User: How can a binder grip a helical surface where leucines, which favor burial, lie among charged side chains that need water or polar partners? My target is a DUF222 domain-containing protein from Actinomycetes.

Target sequence: MPGAGYPEDAPLEDTMSTRADHGHELIPRPEPTPEALRAALAVVAPGRLTEMRAGKDEAFAKAVQWQSLSPVQSWVLLWARDIEIARRPDLSTRYVRARADLEHEDPLIAESALRDLGAVLDEAMNV

Starting 92-residue minibinder: MRRDRLGDAIARAALRQAARLQERQGEDGPLDPDSVFLVLRAAFGRRSLESADDVDALVDGIRAKVPGLFGESEDTDEFIEELRELLRAVRR

Expert: It has to offer both kinds of chemistry. Every structure and binding outcome here comes from prediction, not measurement.

On the binder's second helix, F37 and L38 cover a target patch that includes L114, L117, L121 and M125. Binder D34 hydrogen-bonds to target Y95 and pairs with R99. Further salt bridges join binder R5, R16, D32 and R41 to target E111, E103, R81 and D122, respectively. Each mutant is compared with the template, meaning the best design so far.

User: What does D8N/S35N/R41K do?

Expert: It ranks far worse. In the template, binder D8 lies near target E111, S35 hydrogen-bonds to target R81, and R41 pairs with target D122. The mutant cannot be placed reliably, so these conservative-looking mutations cannot be judged separately.

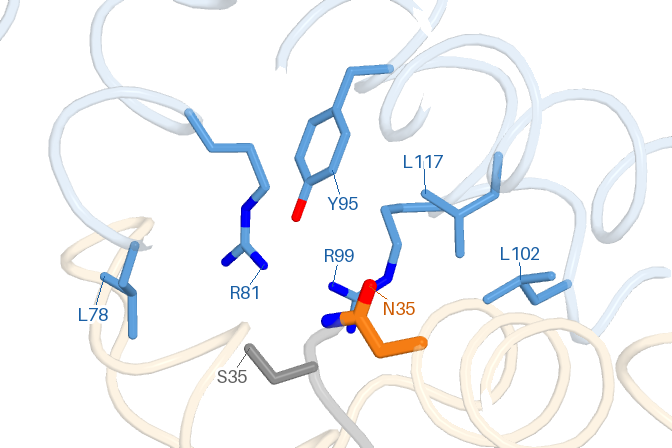
S35N is overlaid on the template's pose near target R81 and Y95, with the old side chain gray, the new one orange and target residues blue. Here and below, any dashes link polar atoms that lie close in one sampled model; the discussion ignores those that don't recur across predictions.

User: And D8N/G29S/R91A?

Expert: This is predicted to impair binding. On the first helix, binder N8 trades a like-charge encounter with target E111 for a hydrogen bond, while positions 29 and 91 make no lasting contact before or after. That looks favorable, so the contacts leave the decline unexplained.

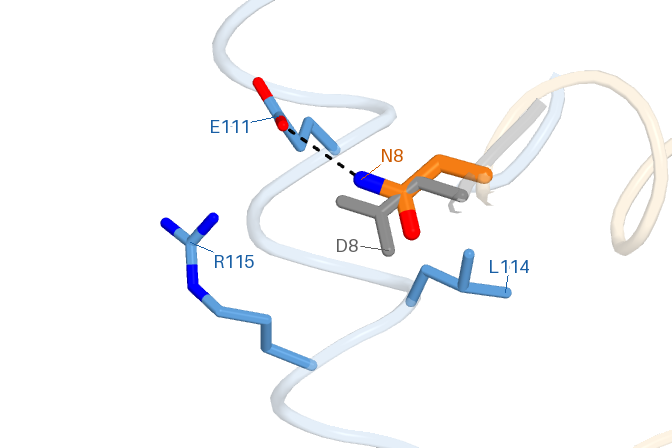
D8N is shown with target E111, L114 and R115.

User: What about D34S?

Expert: Binding is much less likely, by the model, and no dependable pose emerges. Serine is shorter than aspartate and uncharged, so it probably cannot reproduce the links to target Y95 and R99.

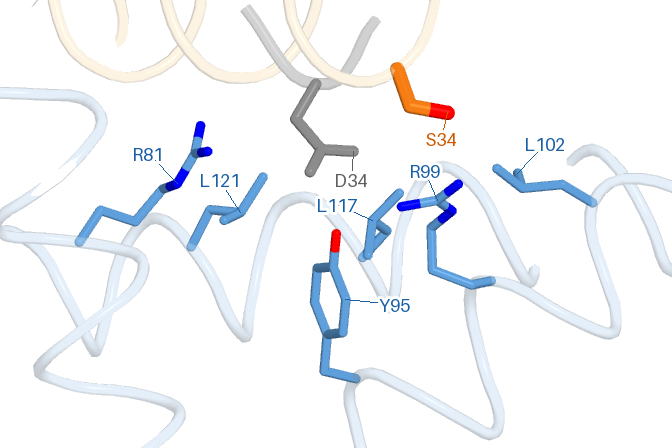
D34S appears among target R81, Y95, R99 and L121.

User: How does A11M fare?

Expert: It is predicted to improve binding. Alanine on the binder's first helix only grazes target L114, whereas methionine rests against it, plausibly burying more of the leucine with its long, flexible side chain. A11M joins the template.

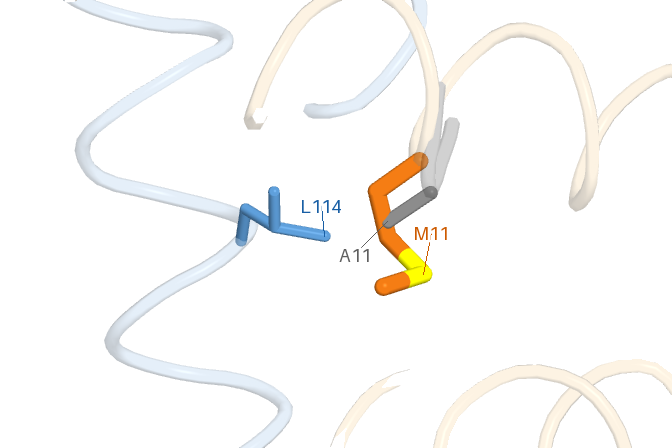
A11M is shown beside target L114.

User: What happens with R5W/F37L/R41K?

Expert: It is predicted to be very damaging. Tryptophan loses binder R5's salt bridge to target E111. Binder L37 touches target L114 and L117, where phenylalanine spans L114, G118 and L121, and binder K41 still pairs with D122. The whole pose shifts too, so no single mutation can take the blame.

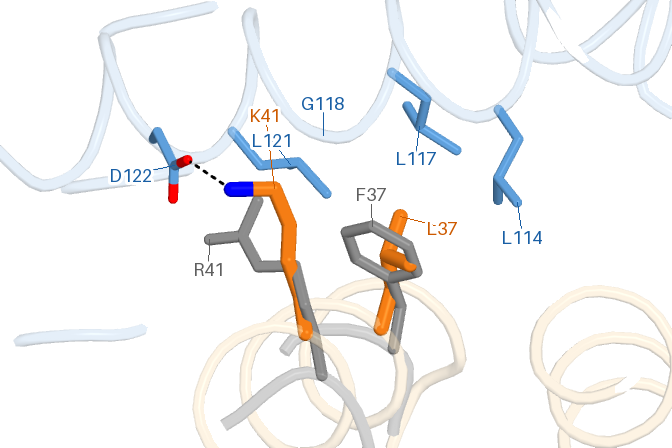
F37L and R41K appear with target L114, L117, G118, L121 and D122.

User: And D8N/A19W/P30S?

Expert: This mutant ranks better and becomes the template. Binder positions 19 and 30 both gain contacts: W19 on the first helix lies against target R99 and L102, and S30 in the loop hydrogen-bonds to target E58. Binder N8 removes a negative charge near target E111 but gives up a salt bridge to R115 that appears with A11M. Binder D34 also loses its bridge to R99.

The wider footprint may outweigh those losses, though no mutation is isolated, and D8N also occurs in two mutants that rank worse.

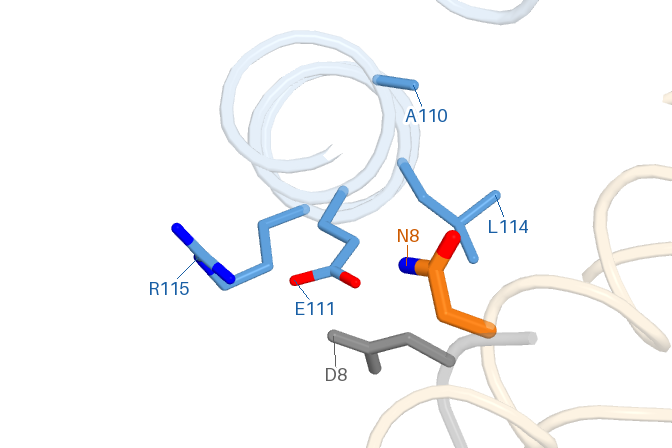
D8N is shown with target A110, E111, L114 and R115.

User: What does D34I do?

Expert: It is predicted to impair binding severely. Isoleucine still touches target Y95 and L121, but the hydrogen bond to Y95 goes, as does the one from binder S35 to target R81. Even removing a like charge near target D82 does not compensate, which suggests that this spot needs polar bonding as well as filling.

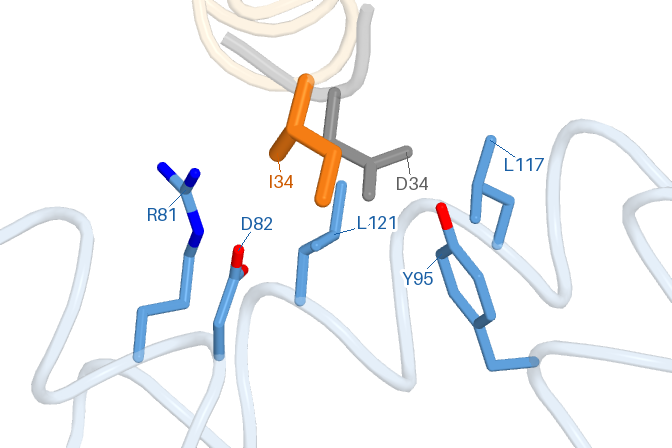
D34I appears among target R81, D82, Y95 and L121.

User: How about R12L?

Expert: It is predicted to be tolerated, with no clear gain, so the template keeps R12. Arginine here touches target L102, A110 and L114, and leucine retains the latter two. This first-helix position seems to use mainly the hydrocarbon part of its side chain.

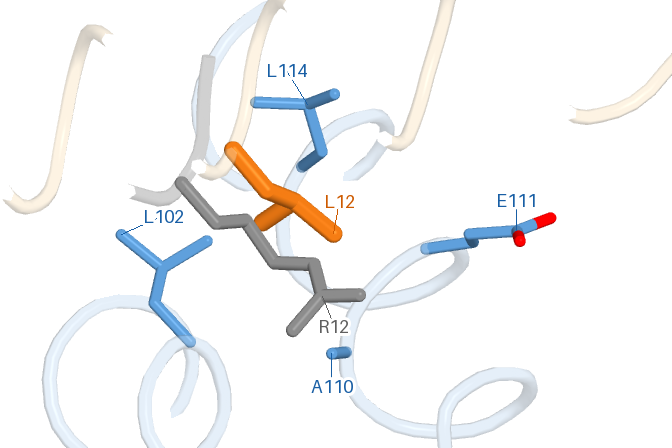
R12L is shown with target L102, A110 and L114.

User: And R12L/D34V/R41N?

Expert: That ranks far worse, with no trustworthy placement. Valine cannot supply binder D34's hydrogen bond to target Y95, nor asparagine R41's salt bridge to target D122. Since R12L alone is neutral, suspicion falls on one or both of these.

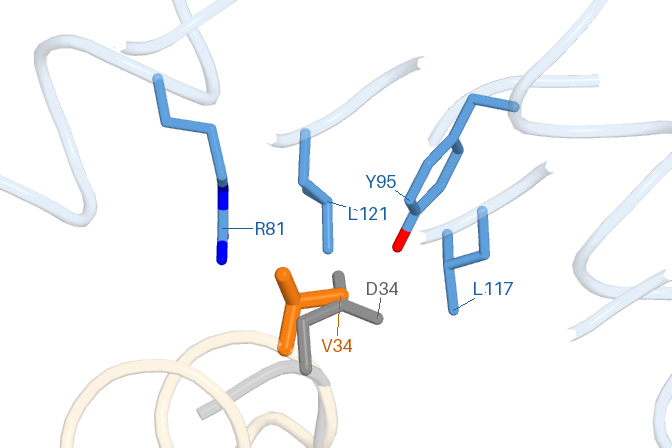
D34V appears with target R81, Y95, L117 and L121.

User: What comes of L15D?

Expert: The model makes it far less likely to bind and settles on no clear pose. Binder L15, on the first helix, sits just within reach of target L102, L114 and L117. A carboxylate there would probably shed water without finding a partner among the leucines.

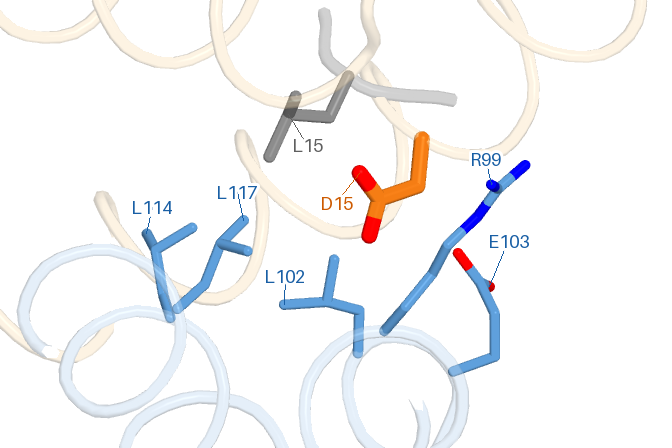
L15D is overlaid on the template's pose near target L102, L114 and L117.

User: What about F37I?

Expert: It is predicted to be damaging. Like leucine at this position, isoleucine contacts target L114 and L117 but loses G118 and L121. Glycine leaves a hollow on a helix surface, which a broad ring may cover better than either smaller, branched side chain.

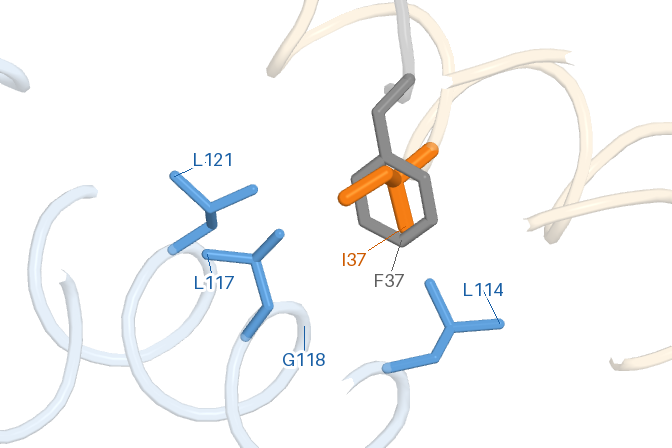
F37I is shown against target L114, L117, G118 and L121.

User: How does L15Y/A64E/A89E fare?

Expert: It ranks about level, and the template stands. Binder Y15 makes fuller contact than leucine, meeting target R99, L102 and L117, but binder W19 loses L102, perhaps cancelling the gain. Positions 64 and 89, on later helices, have no steady target partner either way.

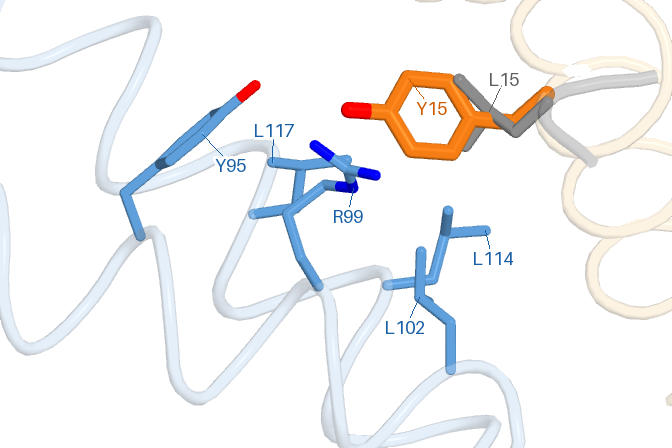
L15Y appears with target R99, L102 and L117.

User: And D34Y?

Expert: It is predicted to impair binding greatly, and the pose becomes uncertain. Tyrosine can hydrogen-bond, but its bulky, neutral ring is presumably a poor substitute for a compact carboxylate beside target Y95.

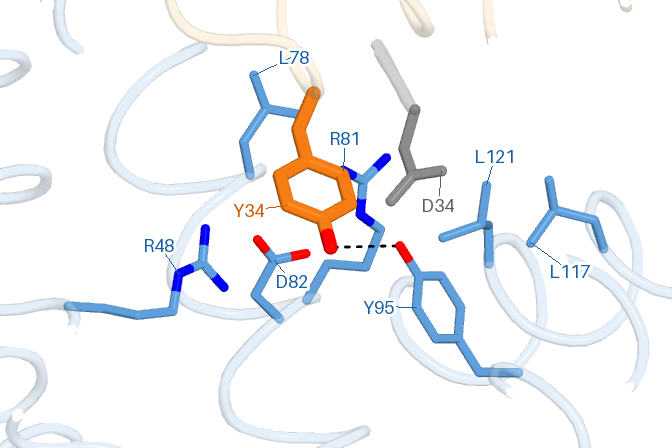
D34Y is shown among target R81, D82, Y95 and L121.

User: What does R16A do?

Expert: Predicted binding is essentially unchanged, and the mutation is not carried forward. Binder R16 forms a salt bridge from the first helix to target E103, which alanine scarcely reaches. That pair may add little because water competes for both charges.

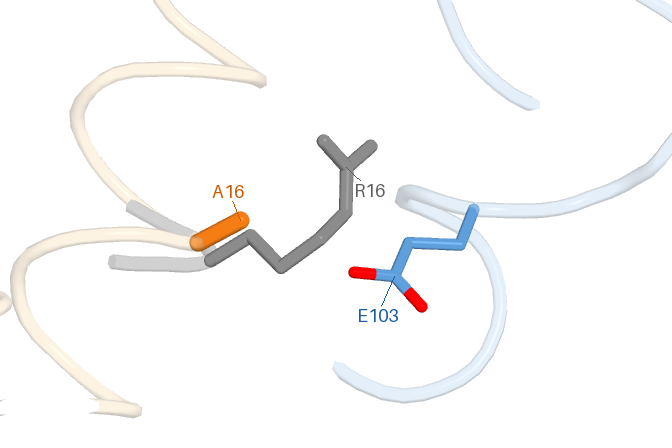
R16A appears beside target E103.

User: How about W19T/D34L/F37T?

Expert: It ranks far worse and has no reliable pose. It removes the binder rings lying on target L102 and G118, along with the carboxylate that bonds to Y95. The single mutants at 34 and 37 make both likely culprits, but W19's share is unknown.

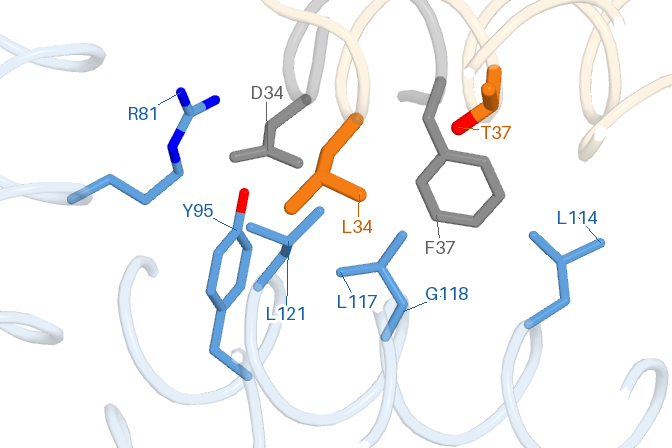
D34L and F37T are overlaid on the template's pose near target Y95, L114, G118 and L121.

User: And Q22I/D32S/L38I?

Expert: This is predicted to be highly damaging. In the template, binder Q22 only brushes target E51, D32 in the loop pairs with target R81, and L38 nestles against target L121 and M125. Lost charge or altered branching could matter, but without a credible pose the cause stays open.

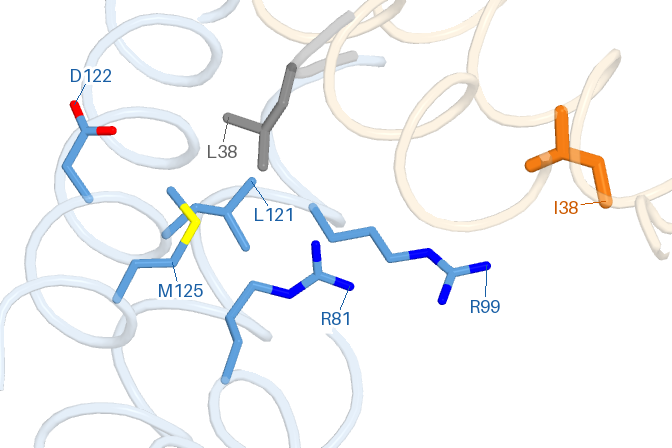
L38I is overlaid on the template's pose near target L121, D122 and M125.

User: Which design is best overall?

Expert: The one carrying D8N/A11M/A19W/P30S, which ranks far better than the start and has a confidently predicted interface.

Its sequence: MRRDRLGNAIMRAALRQAWRLQERQGEDGSLDPDSVFLVLRAAFGRRSLESADDVDALVDGIRAKVPGLFGESEDTDEFIEELRELLRAVRR

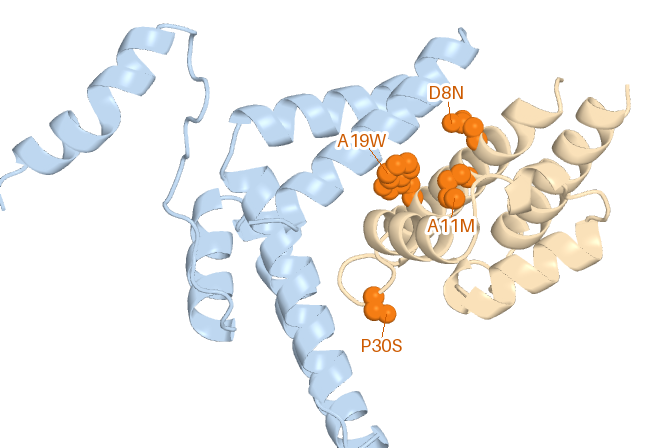
The whole complex shows the target in pale blue and the binder in pale orange, with the D8N/A11M/A19W/P30S side chains as orange spheres.

User: So what does this target want from a binder?

Expert: The predictions favor aspartate at binder position 34, bonded to target Y95, and phenylalanine at 37, spanning target L114, G118 and L121. Methionine at 11 adds useful cover for L114, and N8, W19 and S30 are favored as a set. Binder R5, D32, S35 and R41 provide polar partners and L38 hydrophobic contact. They are reasonable to keep, though none is varied alone.

There is latitude for leucine at 12, alanine at 16 and apparently tyrosine at 15. The predictions argue against putting a negative charge at 15 among the target's leucines, shrinking the ring at 37 to a branched side chain, or replacing D34 with a small polar, aliphatic or aromatic residue.